# Binder design against a DUF4440 domain-containing protein

The target was a DUF4440 domain-containing protein from Novosphingobium sp. 9U.

Target sequence: MIDAAAALIAKPLVDQFAASWNTHKLIGFDAIFWPDSTFIHRGGDLINGGVEIRNYHSKLHTDPFFATSRLVLTIERARQLAPNVVLVTVRSPAWLGPKQSVEVGSRPTFVITRKNSSWRIAFCQNTELERARQATDDLGLGTQVQR

Starting minibinder: SEEERERIKAGVRDFMLIARENEEYLLEVLEEYLTDEQIKEALRAIAEDPDDDDEEVKEKARRLLERVERR

Co-folded model of the target and the binder:
Amino acid sequence: MIDAAAALIAKPLVDQFAASWNTHKLIGFDAIFWPDSTFIHRGGDLINGGVEIRNYHSKLHTDPFFATSRLVLTIERARQLAPNVVLVTVRSPAWLGPKQSVEVGSRPTFVITRKNSSWRIAFCQNTELERARQATDDLGLGTQVQR
Amino acid sequence: SEEERERIKAGVRDFMLIARENEEYLLEVLEEYLTDEQIKEALRAIAEDPDDDDEEVKEKARRLLERVERR
Repeated sequence: MIDAAAALIAKPLVDQFAASWNTHKLIGFDAIFWPDSTFIHRGGDLINGGVEIRNYHSKLHTDPFFATSRLVLTIERARQLAPNVVLVTVRSPAWLGPKQSVEVGSRPTFVITRKNSSWRIAFCQNTELERARQATDDLGLGTQVQR
Repeated sequence: SEEERERIKAGVRDFMLIARENEEYLLEVLEEYLTDEQIKEALRAIAEDPDDDDEEVKEKARRLLERVERR
């Protein structure tokens, strides 16, 4: 279920996430997060702070495998939990490698909050999809897929 | 409901500010989540809001409403 008003709040942040990723330089990536935000990446580590979240992803994109990748984000669910709180579930396929032939995928959850008329991401849990990894392994696309 | 309409109005208004001059992106996103009637209702409410003194936003809402109604 997608609540339209919640989706309109989330959409610009979700689109900017993907746009910034696809530049591979992540310039302005921290602007969509609150300064005290938390991000849990696919490996399960906690990253605290909008600048730290940007820096982590910038370092990730120094690897050619990610520097040539493409990411798409689609809102699957959107709910307004409170006047200043939106919860969204996003489907996040990415195609990695120079040929973009290795699909990995996640289903991140975003908590988006409002402060002083601005909405930004306060929290993200980036849950990796096991089925997408298994399909890649089954096709023998091997060593380019990170675990 | 009136509460839902007010939230949609607020969301559309905020998105108009984010989209700036990219009207194609703005309408594409609105059409993804809203019916034409919801879009028209929100744009009209923004343009006619007596408590909103941002004339640039209100003028943009009028222009977009005309564009949507022409379709």

All structures and binding effects here were predicted by computation, not measured in a laboratory.

## 1. D14E

D14E was predicted to impair binding severely. Binder D14, in helix 1, had made no consistent contact with the target, and with the longer glutamate the complex could not be modelled reliably. No lost contact explained this, and the starting design remained the running best.

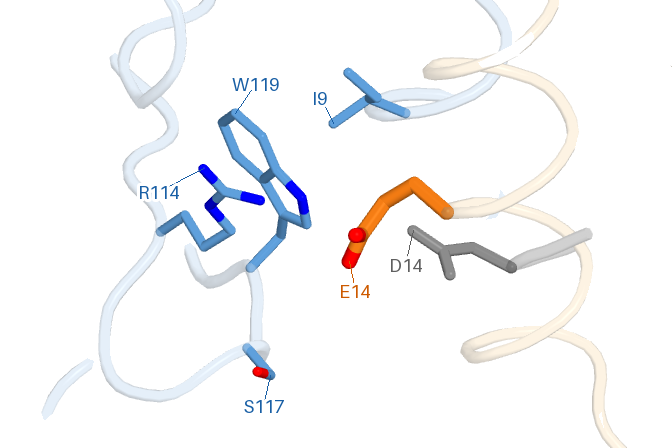
D14E near target I9, R114, S117 and W119, with the old side chain gray, the new one orange and target residues blue. These views use one predicted model apiece and draw its polar contacts as dashes; the text counts only contacts that most of the models share.

## 2. F15L

F15L was predicted to impair binding. The binder's F15 ring, in helix 1, had rested against target K11 and P12, whereas the mutant had no dependable placement. Leucine's smaller surface may have covered this patch less well.

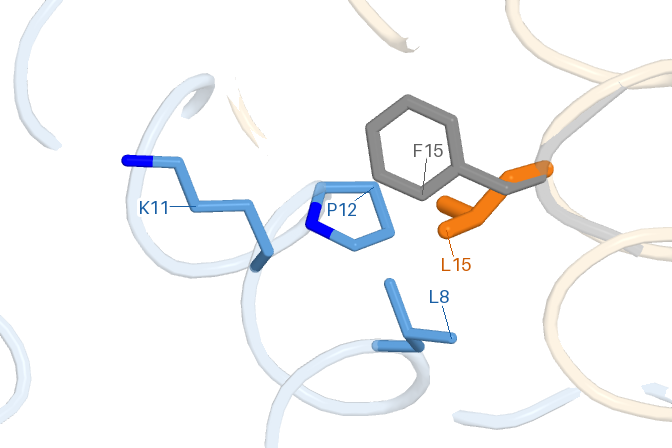
F15L overlaid on the earlier design's pose, with target L8, K11 and P12.

## 3. I8Y, Y25F, E32M

Together, I8Y, Y25F and E32M were predicted to impair binding greatly. Binder I8 had only grazed target A5 and L8, while in binder helix 2, Y25 had hydrogen-bonded to target D15 and E32 had formed a salt bridge with target K11. The changes removed a hydroxyl and a charge suited to those partners, but the mutant's position was uncertain and no single change could be blamed.

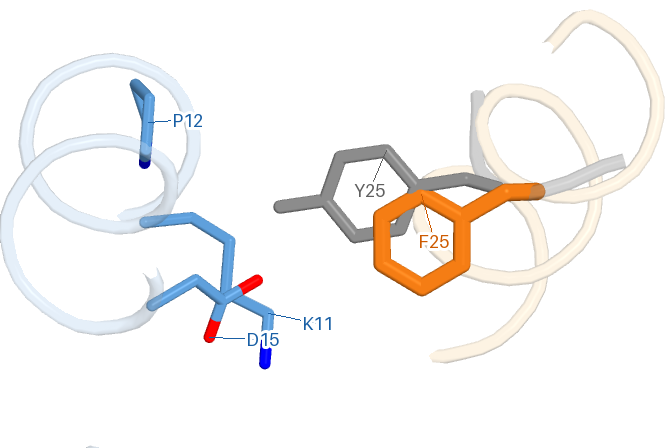
Y25F overlaid on the earlier design's pose, with target K11, P12 and D15.

## 4. L34E

A large predicted impairment of binding followed L34E. Binder L34, in the loop after helix 2, had lightly touched target A4 and L8, and the mutant could not be placed with confidence. A charge was probably ill suited to these nonpolar neighbours.

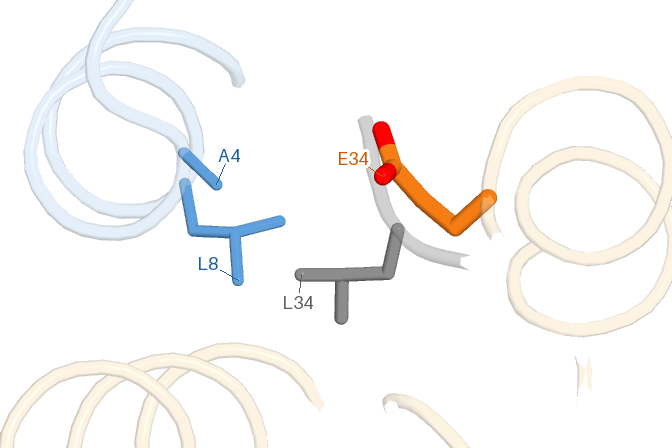
L34E overlaid on the earlier design's pose, with target A4 and L8.

## 5. D14E, L26Q, E28D

The combination of D14E, L26Q and E28D was predicted to improve binding greatly and became the running best. Binder E14 now lay against target I9 and W119, hydrogen-bonded to W119 and formed a salt bridge with target R114. Binder F15 gained target L8, and binder I18 gained I9 and W119. Binder E4 no longer sat near the like charge of target D3, although binder R7 lost its contact with target A5.

Binder positions 26 and 28, in helix 2, had no lasting target contact before or after. Since D14E alone had fared badly, one or both of these changes apparently mattered indirectly, perhaps through how the helices sat together.

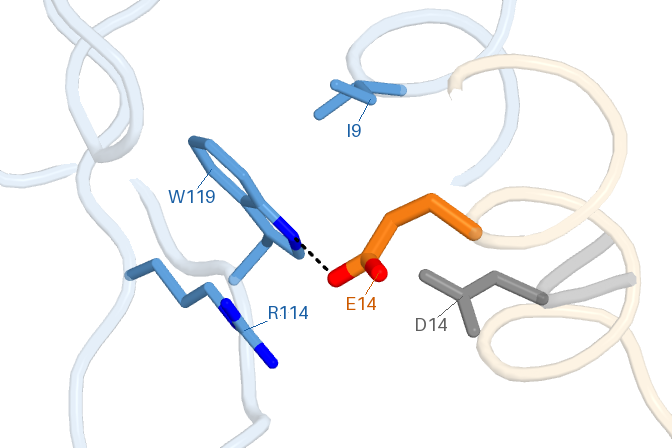
D14E with target I9, R114 and W119.

## 6. G11L, E32W, Y33I

G11L, E32W and Y33I were predicted to impair binding sharply. Binder G11 had skimmed target A5 and L8, binder E32 had paired with target K11, and binder Y33 had spread across target I2, A4, A7 and K11. The mutant had no reliable pose. Crowding at position 11, the missing charge and the loss of a broad ring were all possible causes.

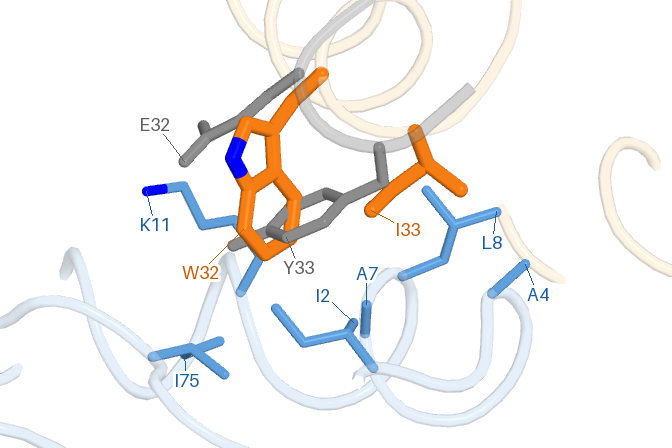
Y33I and E32W with target I2, A4, A7, L8, K11 and I75.

## 7. L30F

L30F was predicted to improve binding and joined the running best. In binder helix 2, both leucine and phenylalanine leaned on target L8, but the larger ring plausibly filled the space better. Elsewhere, binder R7 regained target A5, binder I18 reached target L13, and binder L34 shifted from target A4 to L8.

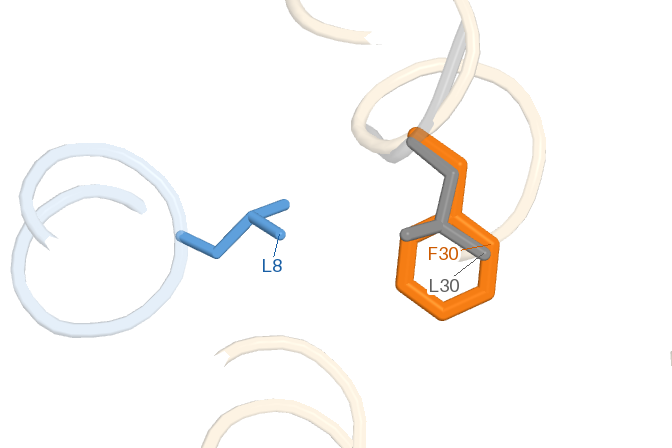
L30F with target L8.

## 8. F15L, E24D, F30M

With F15L, E24D and F30M, binding was predicted to be impaired. Binder L15 kept target P12 but lost L8, which binder M30 only brushed; position 24 stayed off the interface. Binder E14 lost its hydrogen bond to target W119, and binder I18 lost target I9 and L13. Removing both rings from around L8 probably loosened the fit.

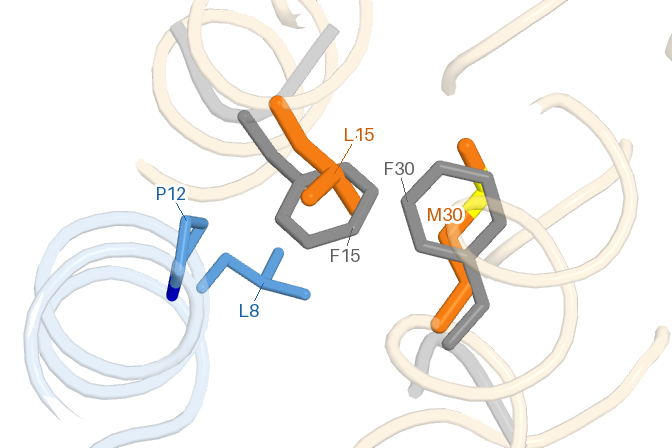
F15L and F30M with target L8 and P12.

## 9. I18L, E21L, E32K

The mutant carrying I18L, E21L and E32K was predicted to impair binding severely. Binder I18 had nestled among target I9, P12, L13 and W119, and binder E21 had grazed target Q16. Leucine altered the branching at position 18, while E32K put a positive charge where glutamate had paired with target K11. Either could have hurt, but no trustworthy complex emerged to separate the changes.

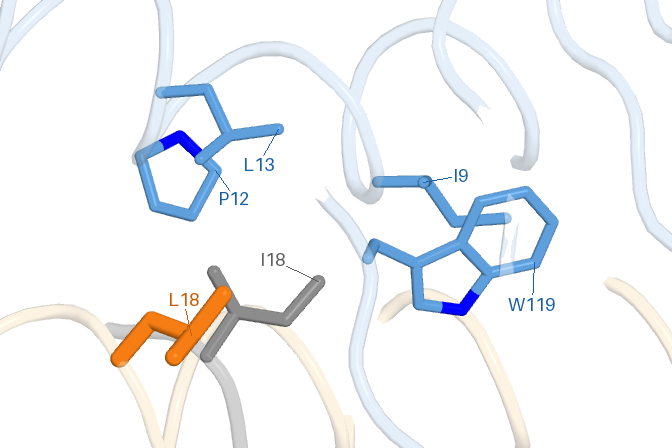
I18L with target I9, P12, L13 and W119.

## 10. F15L

Made alone on the running best, F15L was again predicted to impair binding. Leucine held target P12 but lost L8, and binder Y33 picked up L8 without making good the loss. The E14 hydrogen bond to target W119 and the I18 contacts with target I9 and L13 disappeared, as in mutant 8. This suggested that the F15 ring also helped seat the rest of binder helix 1.

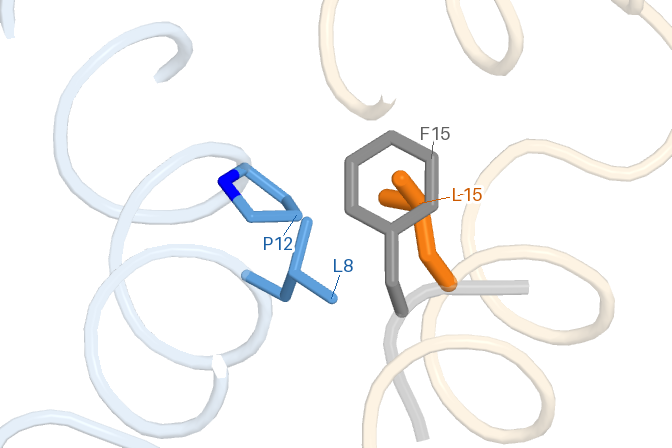
F15L with target L8 and P12.

## 11. R7H, Y25F, L34V

Binding was predicted to be heavily impaired by R7H, Y25F and L34V. Binder R7 had formed a salt bridge with target D3, touched A5 and hydrogen-bonded to Q80, a reach that the shorter, mostly neutral histidine was unlikely to match. Y25F removed the hydroxyl suited to target D15, and L34V shortened a side chain resting on target L8. With the binding mode unresolved, their separate effects remained unknown.

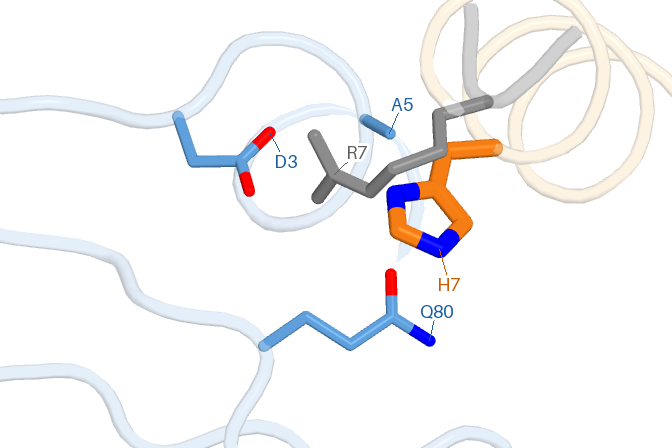
R7H with target D3, A5 and Q80.

## 12. R7M, F15Y, R20H

R7M, F15Y and R20H were also predicted to impair binding greatly. Uncharged binder M7 lost the salt bridge to target D3 and only grazed A5 and Q80. Binder Y15 kept target P12 but lost L8, and binder H20 gave up a faint contact with target Q16.

Elsewhere in the binder, E14 lost its salt bridge to target R114, I18 lost target I9 and L13, and E21 approached the like charge of target D15. The damage ran along helix 1 and could not be assigned to one change.

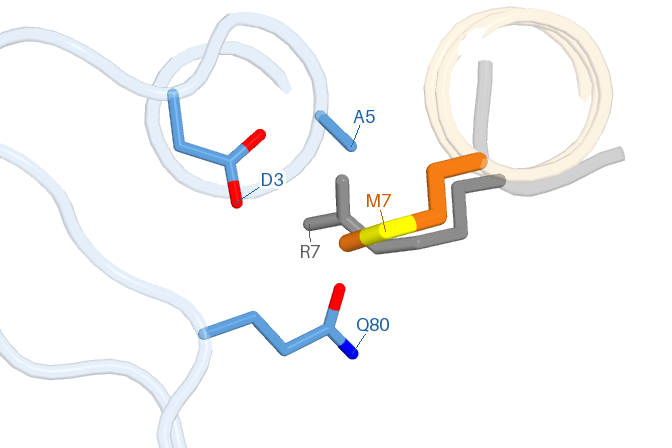
R7M with target D3, A5 and Q80.

## 13. I8V, R20Q, F30Y

For I8V, R20Q and F30Y, the prediction was a large impairment of binding. Binder V8 and Q20 lost marginal contacts with target A5 and Q16, respectively, while binder Y30 still met target L8. Binder L34 regained target A4, but R7 lost target A5, I18 lost target L13 and Y33 lost target K11. The added hydroxyl may have disturbed a nonpolar site, though it was not tested alone.

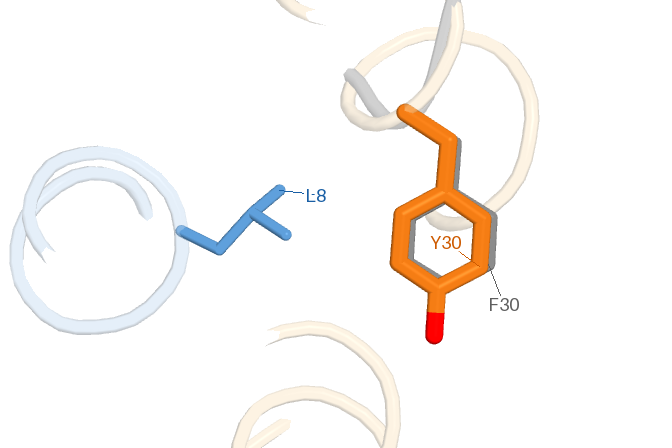
F30Y with target L8.

## 14. E6A

E6A was predicted to impair binding markedly. Neither side chain at this position in binder helix 1 engaged the target, so the contacts did not explain the large effect.

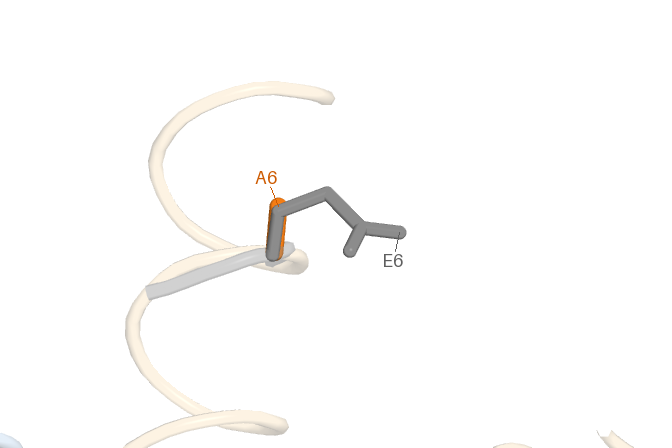
E6A, with no target residue close enough to be drawn.

## 15. E14T

E14T was predicted to leave binding essentially unchanged, and the running best kept E14. Threonine still lay against target I9 and W119 but made neither the R114 salt bridge nor the W119 hydrogen bond. Binder R7 added close contact with target Q80 and binder R20 with target Q16, while binder I18 lost target I9. The polar bonds of E14 therefore seemed dispensable here, or were offset by the new contacts.

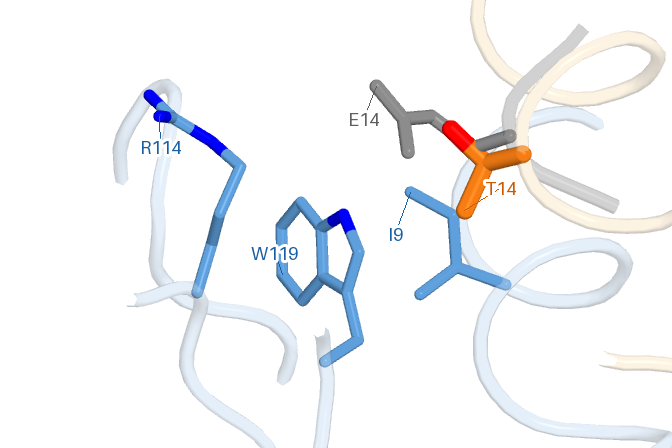
E14T with target I9, R114 and W119.

## 16. E21I

A severe impairment of binding was predicted for E21I. Binder E21, in the loop between helices 1 and 2, had only brushed target Q16, too little to explain why the mutant had no reliable placement. A hydrophobic residue may have disturbed the turn, which would also fit mutant 9 with its E21L.

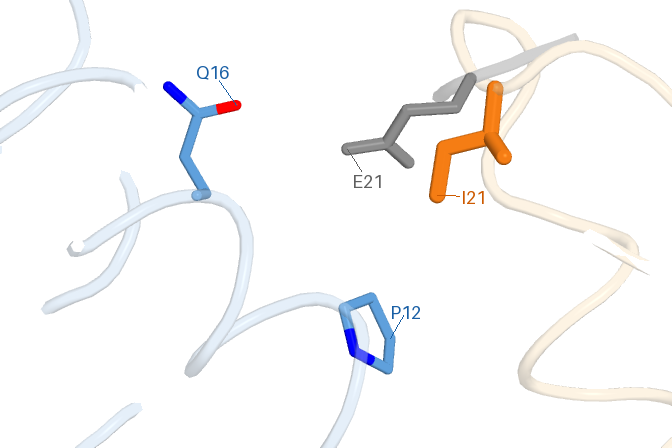
E21I with target P12 and Q16.

## 17. V57L

V57L was predicted to impair binding. Position 57, in binder helix 4, had no regular target contact with either residue, so any effect was presumably indirect.

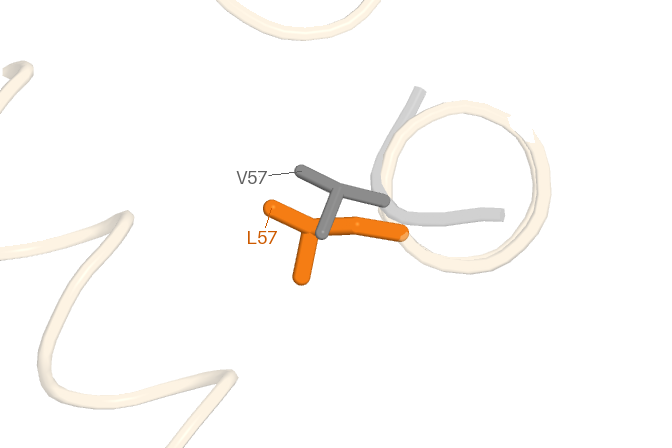
V57L, with no target residue close enough to be drawn.

## 18. G11A

G11A was predicted to impair binding. The added methyl turned a glancing contact with target A5 and L8 into a firm one, and binder R7 settled against target Q80. However, binder E14 lost its salt bridge to target R114, F15 lost target L8 and I18 lost target I9. Even a methyl may have wedged helix 1 away, consistent with the poor result for the mutant containing G11L.

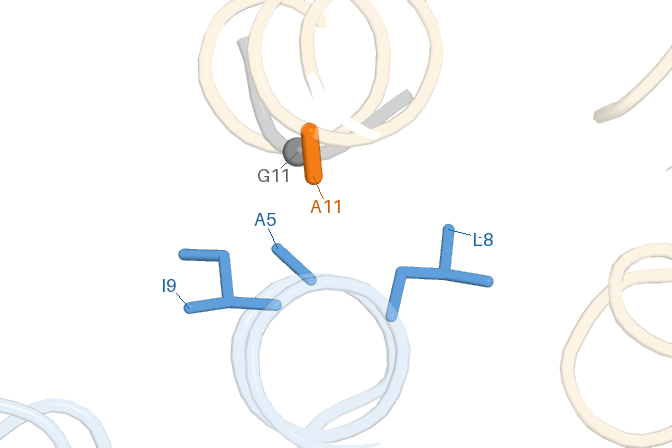
G11A with target A5, L8 and I9.

## The best design and what the target wants

The best design was mutant 7, carrying D14E, L26Q, E28D and L30F. It was predicted to bind far better than the start, with a confidently modelled interface.

Final sequence: SEEERERIKAGVREFMLIARENEEYQLDVFEEYLTDEQIKEALRAIAEDPDDDDEEVKEKARRLLERVERR

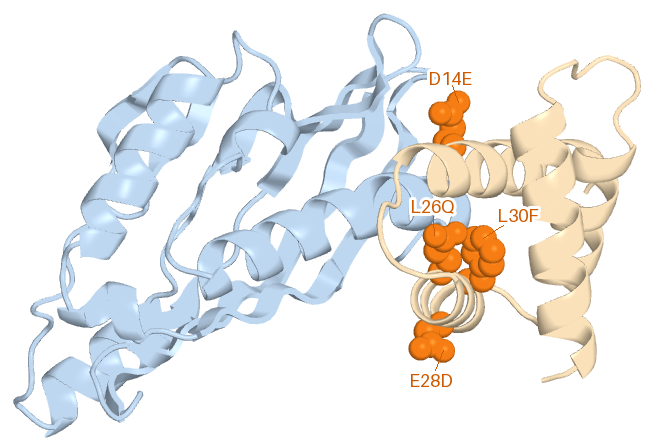
The whole final complex, with the target pale blue, the binder pale orange and side chains that differ from the start as orange spheres.

The predictions favored nonpolar cover for the target helix bearing L8 and P12. Binder F15, F30 and L34 gathered around target L8, and phenylalanine did better than leucine at both 15 and 30. Binder I18 covered target I9, P12, L13 and W119, while binder V29 and Y33 met target K11, with Y33 extending to I2, A4 and A7. Glycine at binder position 11 appeared to allow a close approach.

Around this core, the favored design paired binder R7 with target D3 and Q80, Y25 with target D15, and E32 with target K11, although these binder residues were only replaced alongside other changes. Position 14 accepted glutamate or threonine against target I9 and W119, but the predicted gain with E14 came only in company with Q26 and D28.

The predictions argued against smaller side chains at binder positions 15 and 30, added bulk at 11, a negative charge at 34 and a hydrophobic residue at 21. They also favored keeping E6 and V57, so lying outside the interface did not make a position safe to change.